Reading the interface of a nanobody against phosphoribosylanthranilate isomerase

Our starting design is a 123-residue nanobody that sits across loops and strands of its target, N-(5'-phosphoribosyl)anthranilate isomerase from Chlorobium luteolum. Every structure and binding outcome here is computed, and none is measured.

The target: MTRIKICGITRMEDARAAALFGADALGFNFSPESPRCVTKDAARTMVCALPPFIEGVGVFVEQDPREIIEICRYCGLSVAQLHGSRYSEEETKLVLEGVRVLKVFRPETDFTPAAVLRFREATGVSAFLFDTYRPGMEGGTGEQMEGSLAERIFSGLPEGCYGVLAGGLNPGNVREAVQSLRPYALDTASGVEESPGIKSHEKMQAFVQAVRAAGER

The starting nanobody: QLQLVESGGGLVQAGGSLRLSCTASGFAYIMGWFRQGPGKEREFVASIYANGKFIYYADSVKGRFTISRDNAKNTLYLQMNSLKSEDTAVYYCAATEYDSFYYVRGAESYDYWGKGTRVTVSS

In silico complex, binder last:
Amino acid sequence: MTRIKICGITRMEDARAAALFGADALGFNFSPESPRCVTKDAARTMVCALPPFIEGVGVFVEQDPREIIEICRYCGLSVAQLHGSRYSEEETKLVLEGVRVLKVFRPETDFTPAAVLRFREATGVSAFLFDTYRPGMEGGTGEQMEGSLAERIFSGLPEGCYGVLAGGLNPGNVREAVQSLRPYALDTASGVEESPGIKSHEKMQAFVQAVRAAGER
Amino acid sequence: QLQLVESGGGLVQAGGSLRLSCTASGFAYIMGWFRQGPGKEREFVASIYANGKFIYYADSVKGRFTISRDNAKNTLYLQMNSLKSEDTAVYYCAATEYDSFYYVRGAESYDYWGKGTRVTVSS
């Protein structure tokens, strides 16, 4: 069963709705240059209100490893999502000393699954998010290029590595993505929003339903 | 596949003003400007979300440059005032159709790029 992460939660009502609709993980962004940025106190309040078995994930772009661990401990977040090229292998290992890591890649066309294995061997990270899915016209040039790259990545993932598919997933395209790529998990942010940082409860519900339907096949 | 075409570059004297435009072939959730000066790395200038409410500037241009967009025309603008010789660069329009965990200053966050328009600020 493909897992579902809804990222960019900023309001308690959206956190509760995502949990009710069946999300497995909620993402909280700590970058001040994001419209989805939350304070530590707001994230802590929302995380403490979640029912059991729902993972709280902190999203980090600028913070150093010690600050990441401190924020995660304070908020009760069990996973640190490390975004961008900011974090070296050594810094990633430091974060791992205090919290589990979800490493983000934004692959270019020359990216290979061997890079995933090298990163795992260097750091011990086994969970990876690939920001490579691009919504758009199915069968168009962008989808064709994205599907080929995403297919190579997910079909070539080393054993014991867990791949999360991200990059523009929404209720209208997620069923096909699940069926074609069979990822460990999916991530969506803007694809289920009314506006940046404000979730559409209708879109969140539709997203979860589409994933569950594709998974039962 | 989003196509981006910049225009409005040219030669201008220090202290002057110039307005850049970028026309997109379709809707972009986030649009922005980057620039690359002589002998320098490409750097972030400004970005704006489709709703027009979330706007970000590099410190070097804050207060002098204004980013805006016209969604009906799929057009991004950069009004550049009080230009300095340091603003001489090729200016690139950038865009992305979605936003998952966006880092506005990172070029890697933008999927589509124009070919650039040259701005030269003379003393």

Numbering is sequential along each chain, with no antibody scheme. The binder's long third loop lays Y98 against target R134 and P135, pairs D99 with target R36, and rests F101 against target H83 and L129. Nearby, binder Y49 and F54 cover target P35 and P196. Each round mutates the best design so far.

Does E108R disrupt the binder's association with the target? Yes, predicted association weakens, so E108 stays. This binder glutamate makes a backbone hydrogen bond to target R106, while the variant cannot be placed reliably. A positive side chain may be unwelcome beside that arginine.

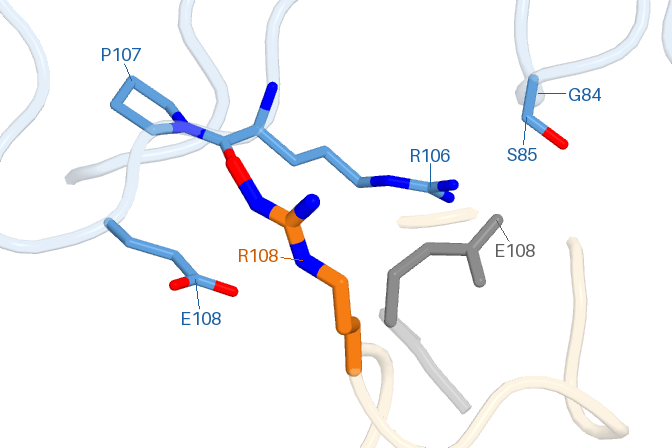
Binder E108R near target S85, R106 and E108, with the old side chain in gray, the new one in orange and target residues in blue. The close-ups each come from a single predicted structure, whose polar contacts are dashed; the text goes by what most predictions agree on, which may be fewer bonds.

What happens to binding in the Y49E variant? It is predicted to fall sharply, and we keep Y49. The tyrosine lies against target P35 and P196, and with glutamate no dependable pose emerges. Aromatic rings stack well on prolines, so a charged side chain is probably a poor substitute.

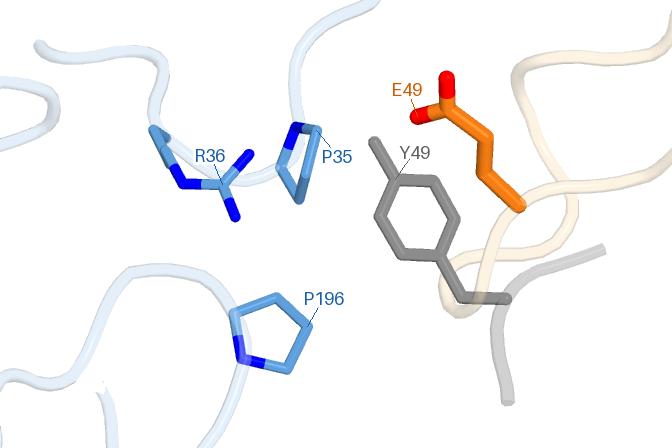
Binder Y49E beside target P35, R36 and P196.

Would swapping the best design so far for the Y103H variant improve our hit? No, the prediction is a lateral change, and Y103 remains. Histidine touches target V61 just as tyrosine does, suggesting that the smaller ring suffices. Contacts gained and lost elsewhere bring no overall advantage.

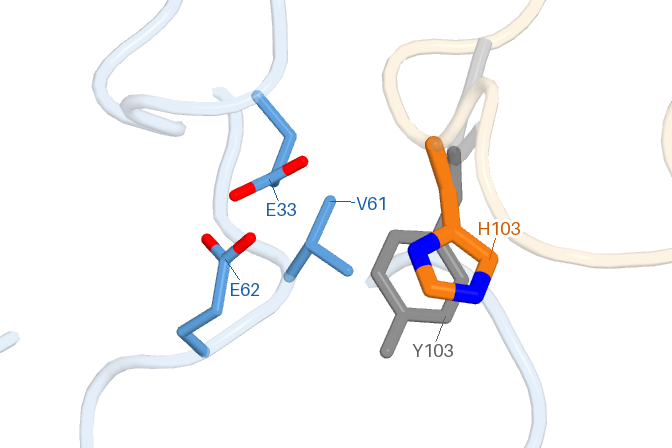
Binder Y103H with target E33, V61 and E62.

What is the net effect of F54V on binding? A computed net loss, so we set it aside. The binder's phenylalanine spans target P35 and P196, whereas the valine variant has no trustworthy pose. A short, branched side chain may be unable to cover both prolines.

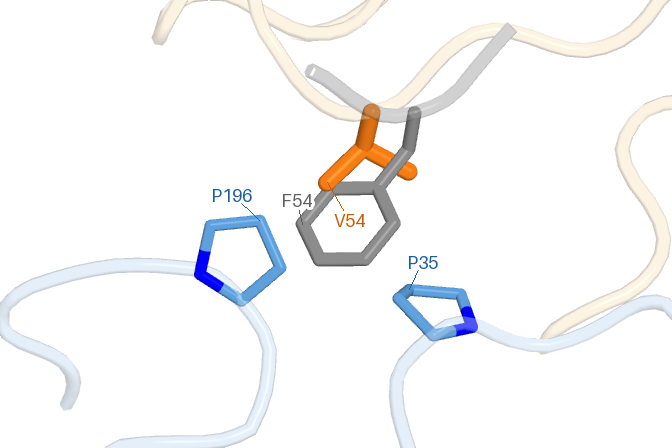
Binder F54V next to target P35 and P196.

Does binding survive E108D intact? Yes, it is modelled as essentially unchanged, and we stay with E108. Aspartate preserves the backbone hydrogen bond to target R106. Taken with E108R, this suggests that charge matters more here than the exact length of the acid.

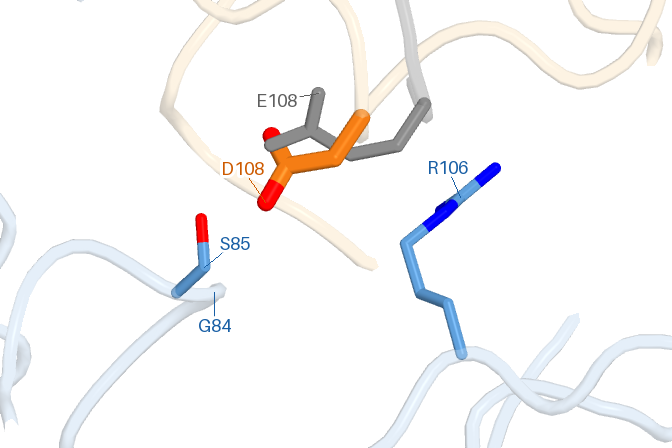
Binder E108D near target G84, S85 and R106.

Which better describes the F54H variant, a stronger binder or a weaker one? Neither, as predicted binding is about equal, and F54 stays. Histidine keeps the packing against target P35 and P196. Since valine falls short, a flat ring seems to be the useful feature.

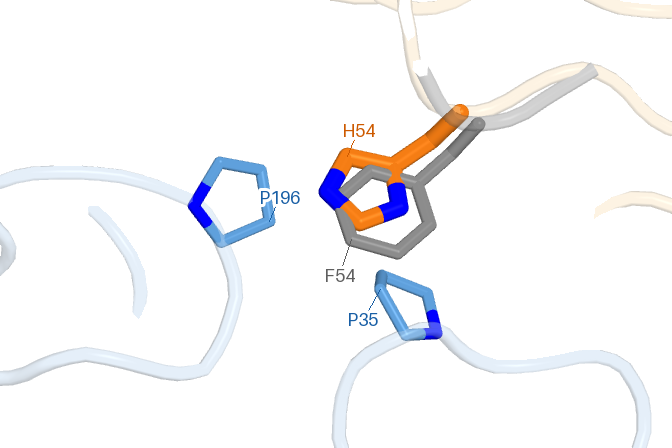
Binder F54H beside target P35 and P196.

Does S100E disrupt association? No, computed association is about the same, and S100 is retained. Serine only grazes the target, while glutamate hydrogen bonds to the backbone of target G168 and A189. It also approaches target D187, where repulsion between acids may cancel the benefit.

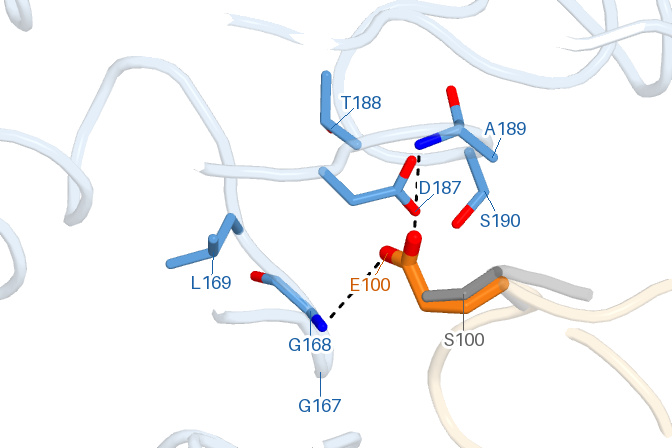
Binder S100E among target G168, D187, A189 and S190.

What happens to binding with Y103P/V104A? It is expected to stay put, and neither mutation is kept. Proline trades the tyrosine's contact with target V61 for one with target E33, while binder position 104 loses its faint touch on E33. In this pairing, at least, the V61 contact appears dispensable.

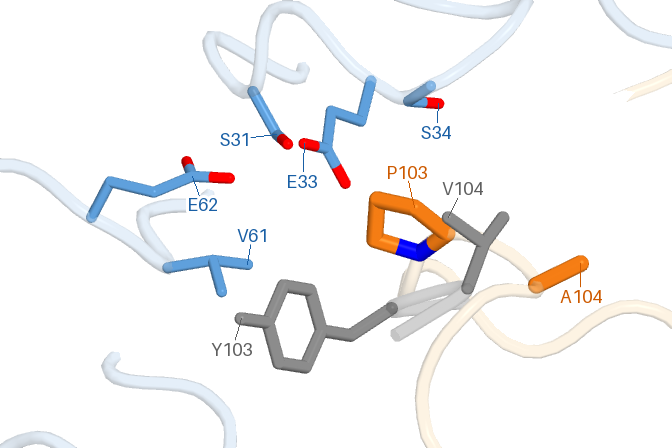
Binder Y103P/V104A with target E33, S34 and V61.

Would moving to F101Y/Y103V improve our hit? No, it is probably a setback in predicted binding, and we pass it over. Binder Y101 still packs against target H83 and L129, adding a hydrogen bond to target D131 and a backbone one to target N29. Valine keeps the contact with target V61. These contacts do not explain a loss, and neither mutation can be singled out.

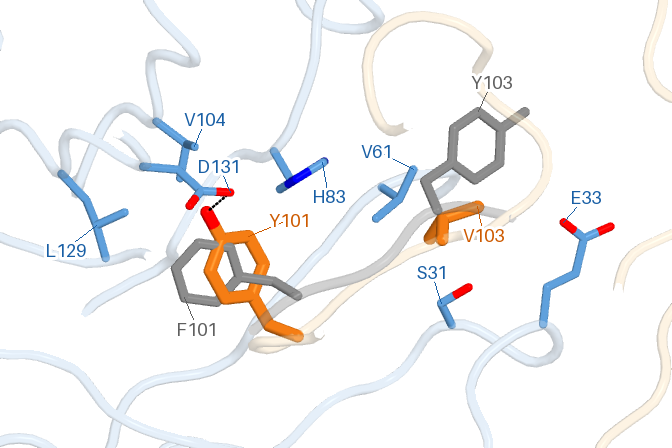
Binder F101Y/Y103V among target V61, H83, L129 and D131.

What is the net effect of A50S/F101D? A predicted net gain in binding, and this becomes the best design so far. Where phenylalanine packed against target H83, L129, D131 and A166, aspartate hydrogen bonds to target N29 and S34 and forms a salt bridge with target R36. The pose shifts, bringing binder Y29 to target E193 and P196, and binder N51 to the same proline. Neither residue at binder position 50 makes steady contact. The new polar bonds are a plausible cause, though the two mutations are not tested apart.

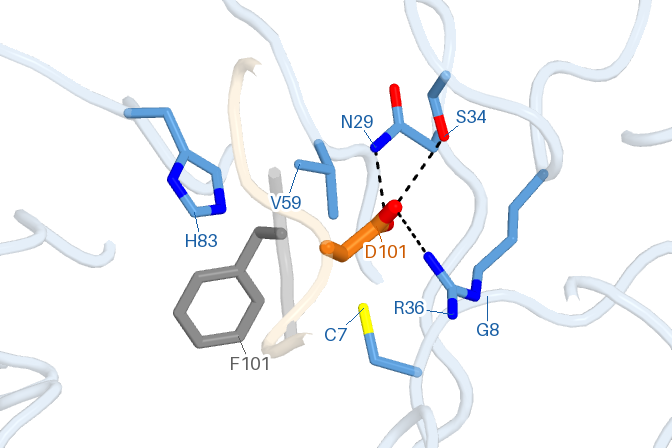
Binder F101D with target N29, S34, R36 and H83.

Does binding survive Y102R intact? Yes, and it is predicted to improve, so R102 is carried forward. The tyrosine's hydrogen bond to target D131 gives way to a salt bridge, and binder Y98 picks up a hydrogen bond to that aspartate. The charge pairing apparently outweighs having the positive target residues R106 and R134 close by.

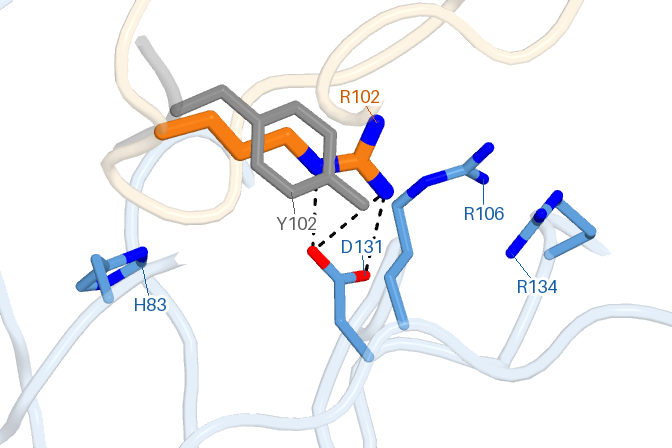
Binder Y102R near target R106, D131 and R134.

Is the Y29I variant a stronger binder than the best design so far, or a weaker one? A weaker one by prediction, so Y29 stays. Tyrosine packs against target S190 and P196 and hydrogen bonds to target E193. Isoleucine holds no lasting contact, the pose shifts, and binder N51 and F54 both leave target P196. The ring's reach and its hydroxyl may anchor this edge.

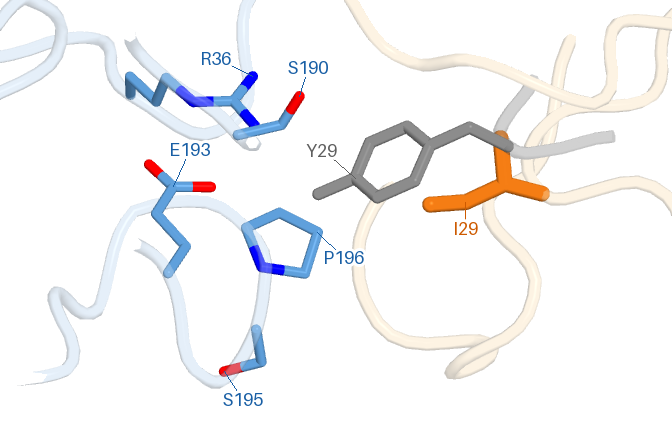
Binder Y29I beside target S190, E193 and P196.

Does Y98T/D111Q disrupt association? Yes, modelled association suffers, and both mutations are dropped. Binder Y98 hydrogen bonds to target D131 and R134 and lies along target P135, G167 and G168, whereas threonine reaches only G168. Glutamine touches target R134 but lacks the aspartate's salt bridges to target R106 and R134. Either loss could account for the result.

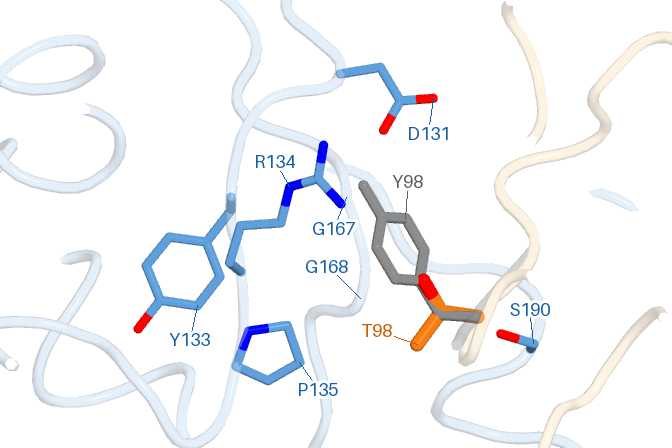
Binder Y98T among target D131, R134, P135 and G168.

What happens to binding in the D101L/R105K variant? It is expected to go down, so we keep neither mutation. Leucine packs against target C7, V59, Q81 and L129 but gives up the aspartate's bonds to target N29, S34 and R36. Lysine preserves the arginine's salt bridge to target E33. That points toward position 101, without isolating it.

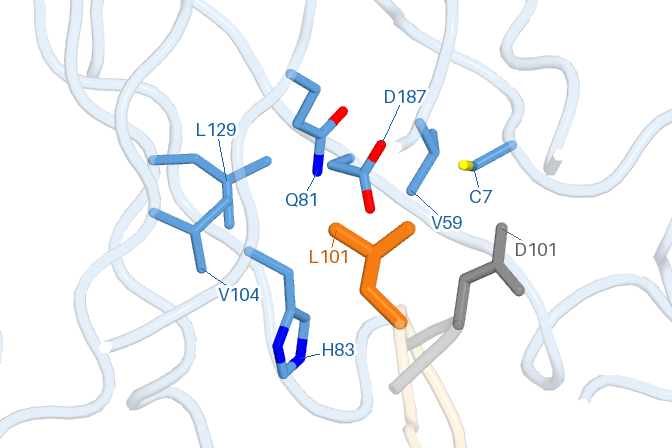
Binder D101L with target C7, V59, Q81 and L129.

Would swapping in D101M improve our hit? Yes, it is a predicted improvement and becomes the best design so far. Methionine gives up the aspartate's salt bridge to target R36, yet packs against target C7, G8, N29, R36, V59 and H83 and keeps the backbone hydrogen bond to H83. Binder Y29 also gains a hydrogen bond to target R36. The flexible, unbranched chain may fill this pocket while staying against N29 and R36, which leucine does not.

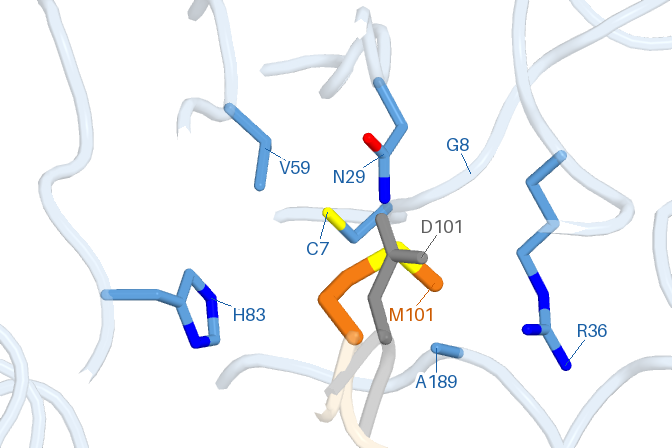
Binder D101M among target C7, N29, R36, V59 and H83.

What is the net effect of Y98L/Y112W? A large computed loss in binding, and the pair is discarded. Beforehand, binder Y98 hydrogen bonds to target D131 and packs broadly, while binder Y112 merely brushes target R134. The variant yields no reliable pose. Losing Y98 is the likelier cause, but the bulky tryptophan could contribute.

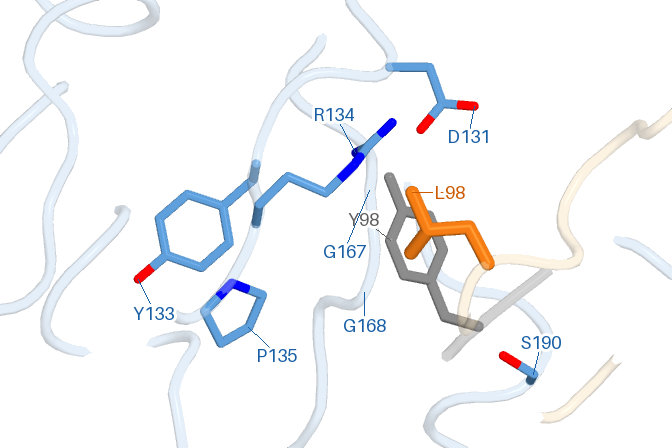
Binder Y98L near target D131, R134, P135 and G167.

Does binding survive E97L intact? Yes, it is predicted to hold about level, and E97 remains. Glutamate scarcely reaches target P135, while leucine settles against target M137, as does binder L2. This added nonpolar contact brings no evident benefit.

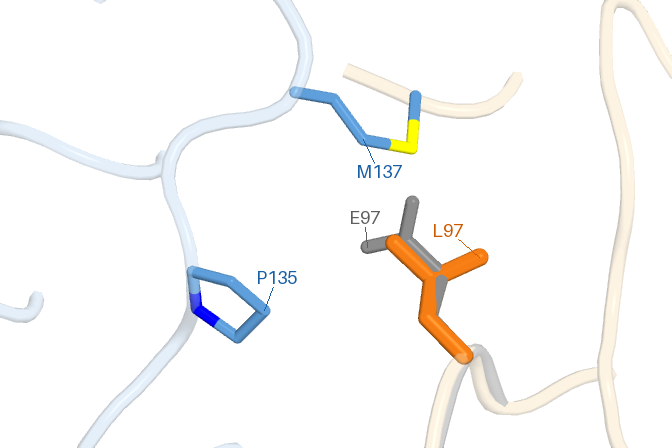
Binder E97L beside target P135 and M137.

Which better describes R102Y/E108R, stronger or weaker? Much weaker in predicted binding, so neither mutation is adopted. Binder position 102 loses its salt bridge to target D131 and only skims target E33, and binder Y98 loses its bond to D131 too. Binder R108 keeps the backbone bond to target R106 and even forms a salt bridge with the target's own E108. Still, each substitution fares worse in an earlier single comparison, so both may contribute.

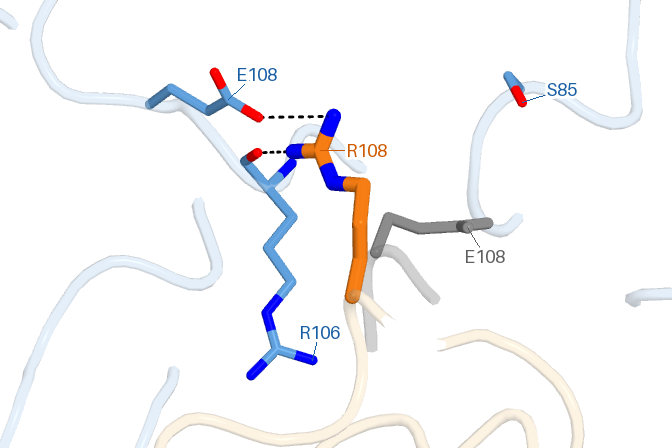
Binder E108R with target S85, R106 and E108.

Does Y103G disrupt association? Yes, computed association weakens, and Y103 stays. Glycine loses the contact with target V61, while hydrogen bonds from binder D99 to target S190 and from binder S100 to target D131 are also lost in part or whole. The proline variant leaves V61 without penalty, so the likelier explanation is that glycine makes the loop too flexible.

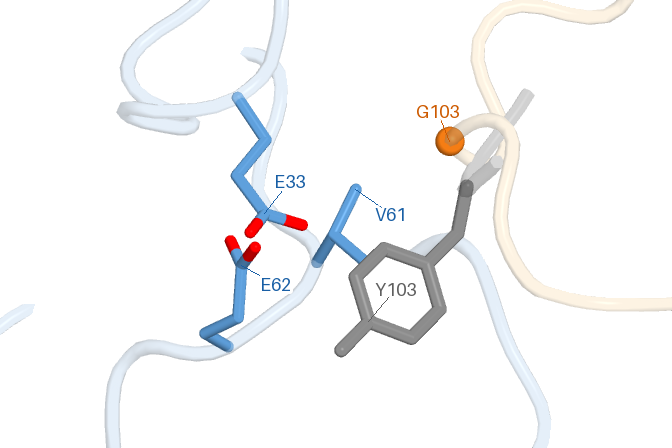
Binder Y103G near target E33, V61 and E62.

The best design overall is the one from the D101M round, carrying A50S/F101M/Y102R relative to the start. Its predicted binding is far better than the starting design's, and its interface is modelled with moderate confidence.

Its sequence: QLQLVESGGGLVQAGGSLRLSCTASGFAYIMGWFRQGPGKEREFVASIYSNGKFIYYADSVKGRFTISRDNAKNTLYLQMNSLKSEDTAVYYCAATEYDSMRYVRGAESYDYWGKGTRVTVSS

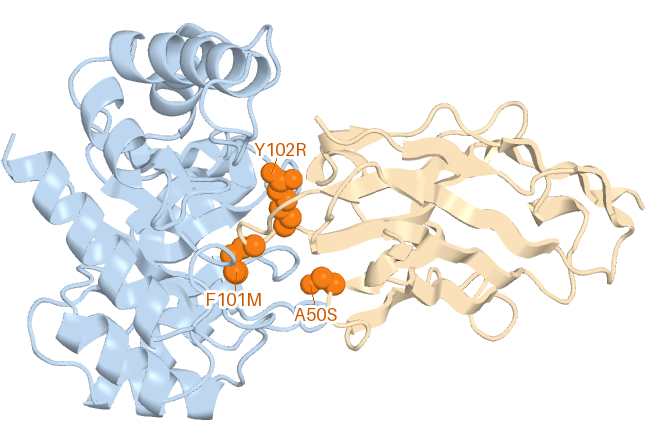
The whole final complex, with the target in pale blue, the binder in pale orange and the side chains changed by A50S/F101M/Y102R as orange spheres.

So what does this target want from a binder? In the long loop, the predictions favor methionine at 101 for the pocket lined by target C7, N29, R36, V59 and H83, and arginine at 102 with tyrosine at 98 to engage target D131. Around them, the favored design pairs binder D99 with target R36, binder R105 with target E33, and binder D111 with target R106 and R134, though no round isolates those salt bridges. Binder S50 comes along with no demonstrated role.

Over target P35 and P196, the predictions favor rings on the binder: tyrosine at 49, phenylalanine or histidine at 54, and tyrosine at 29, which also reaches target E193. Either acid serves at binder position 108, and positions 97, 100 and 103 allow some variation. They argue against an acid at 49, aliphatic replacements for the rings at 29, 54 and probably 98, arginine at 108, and glycine at 103.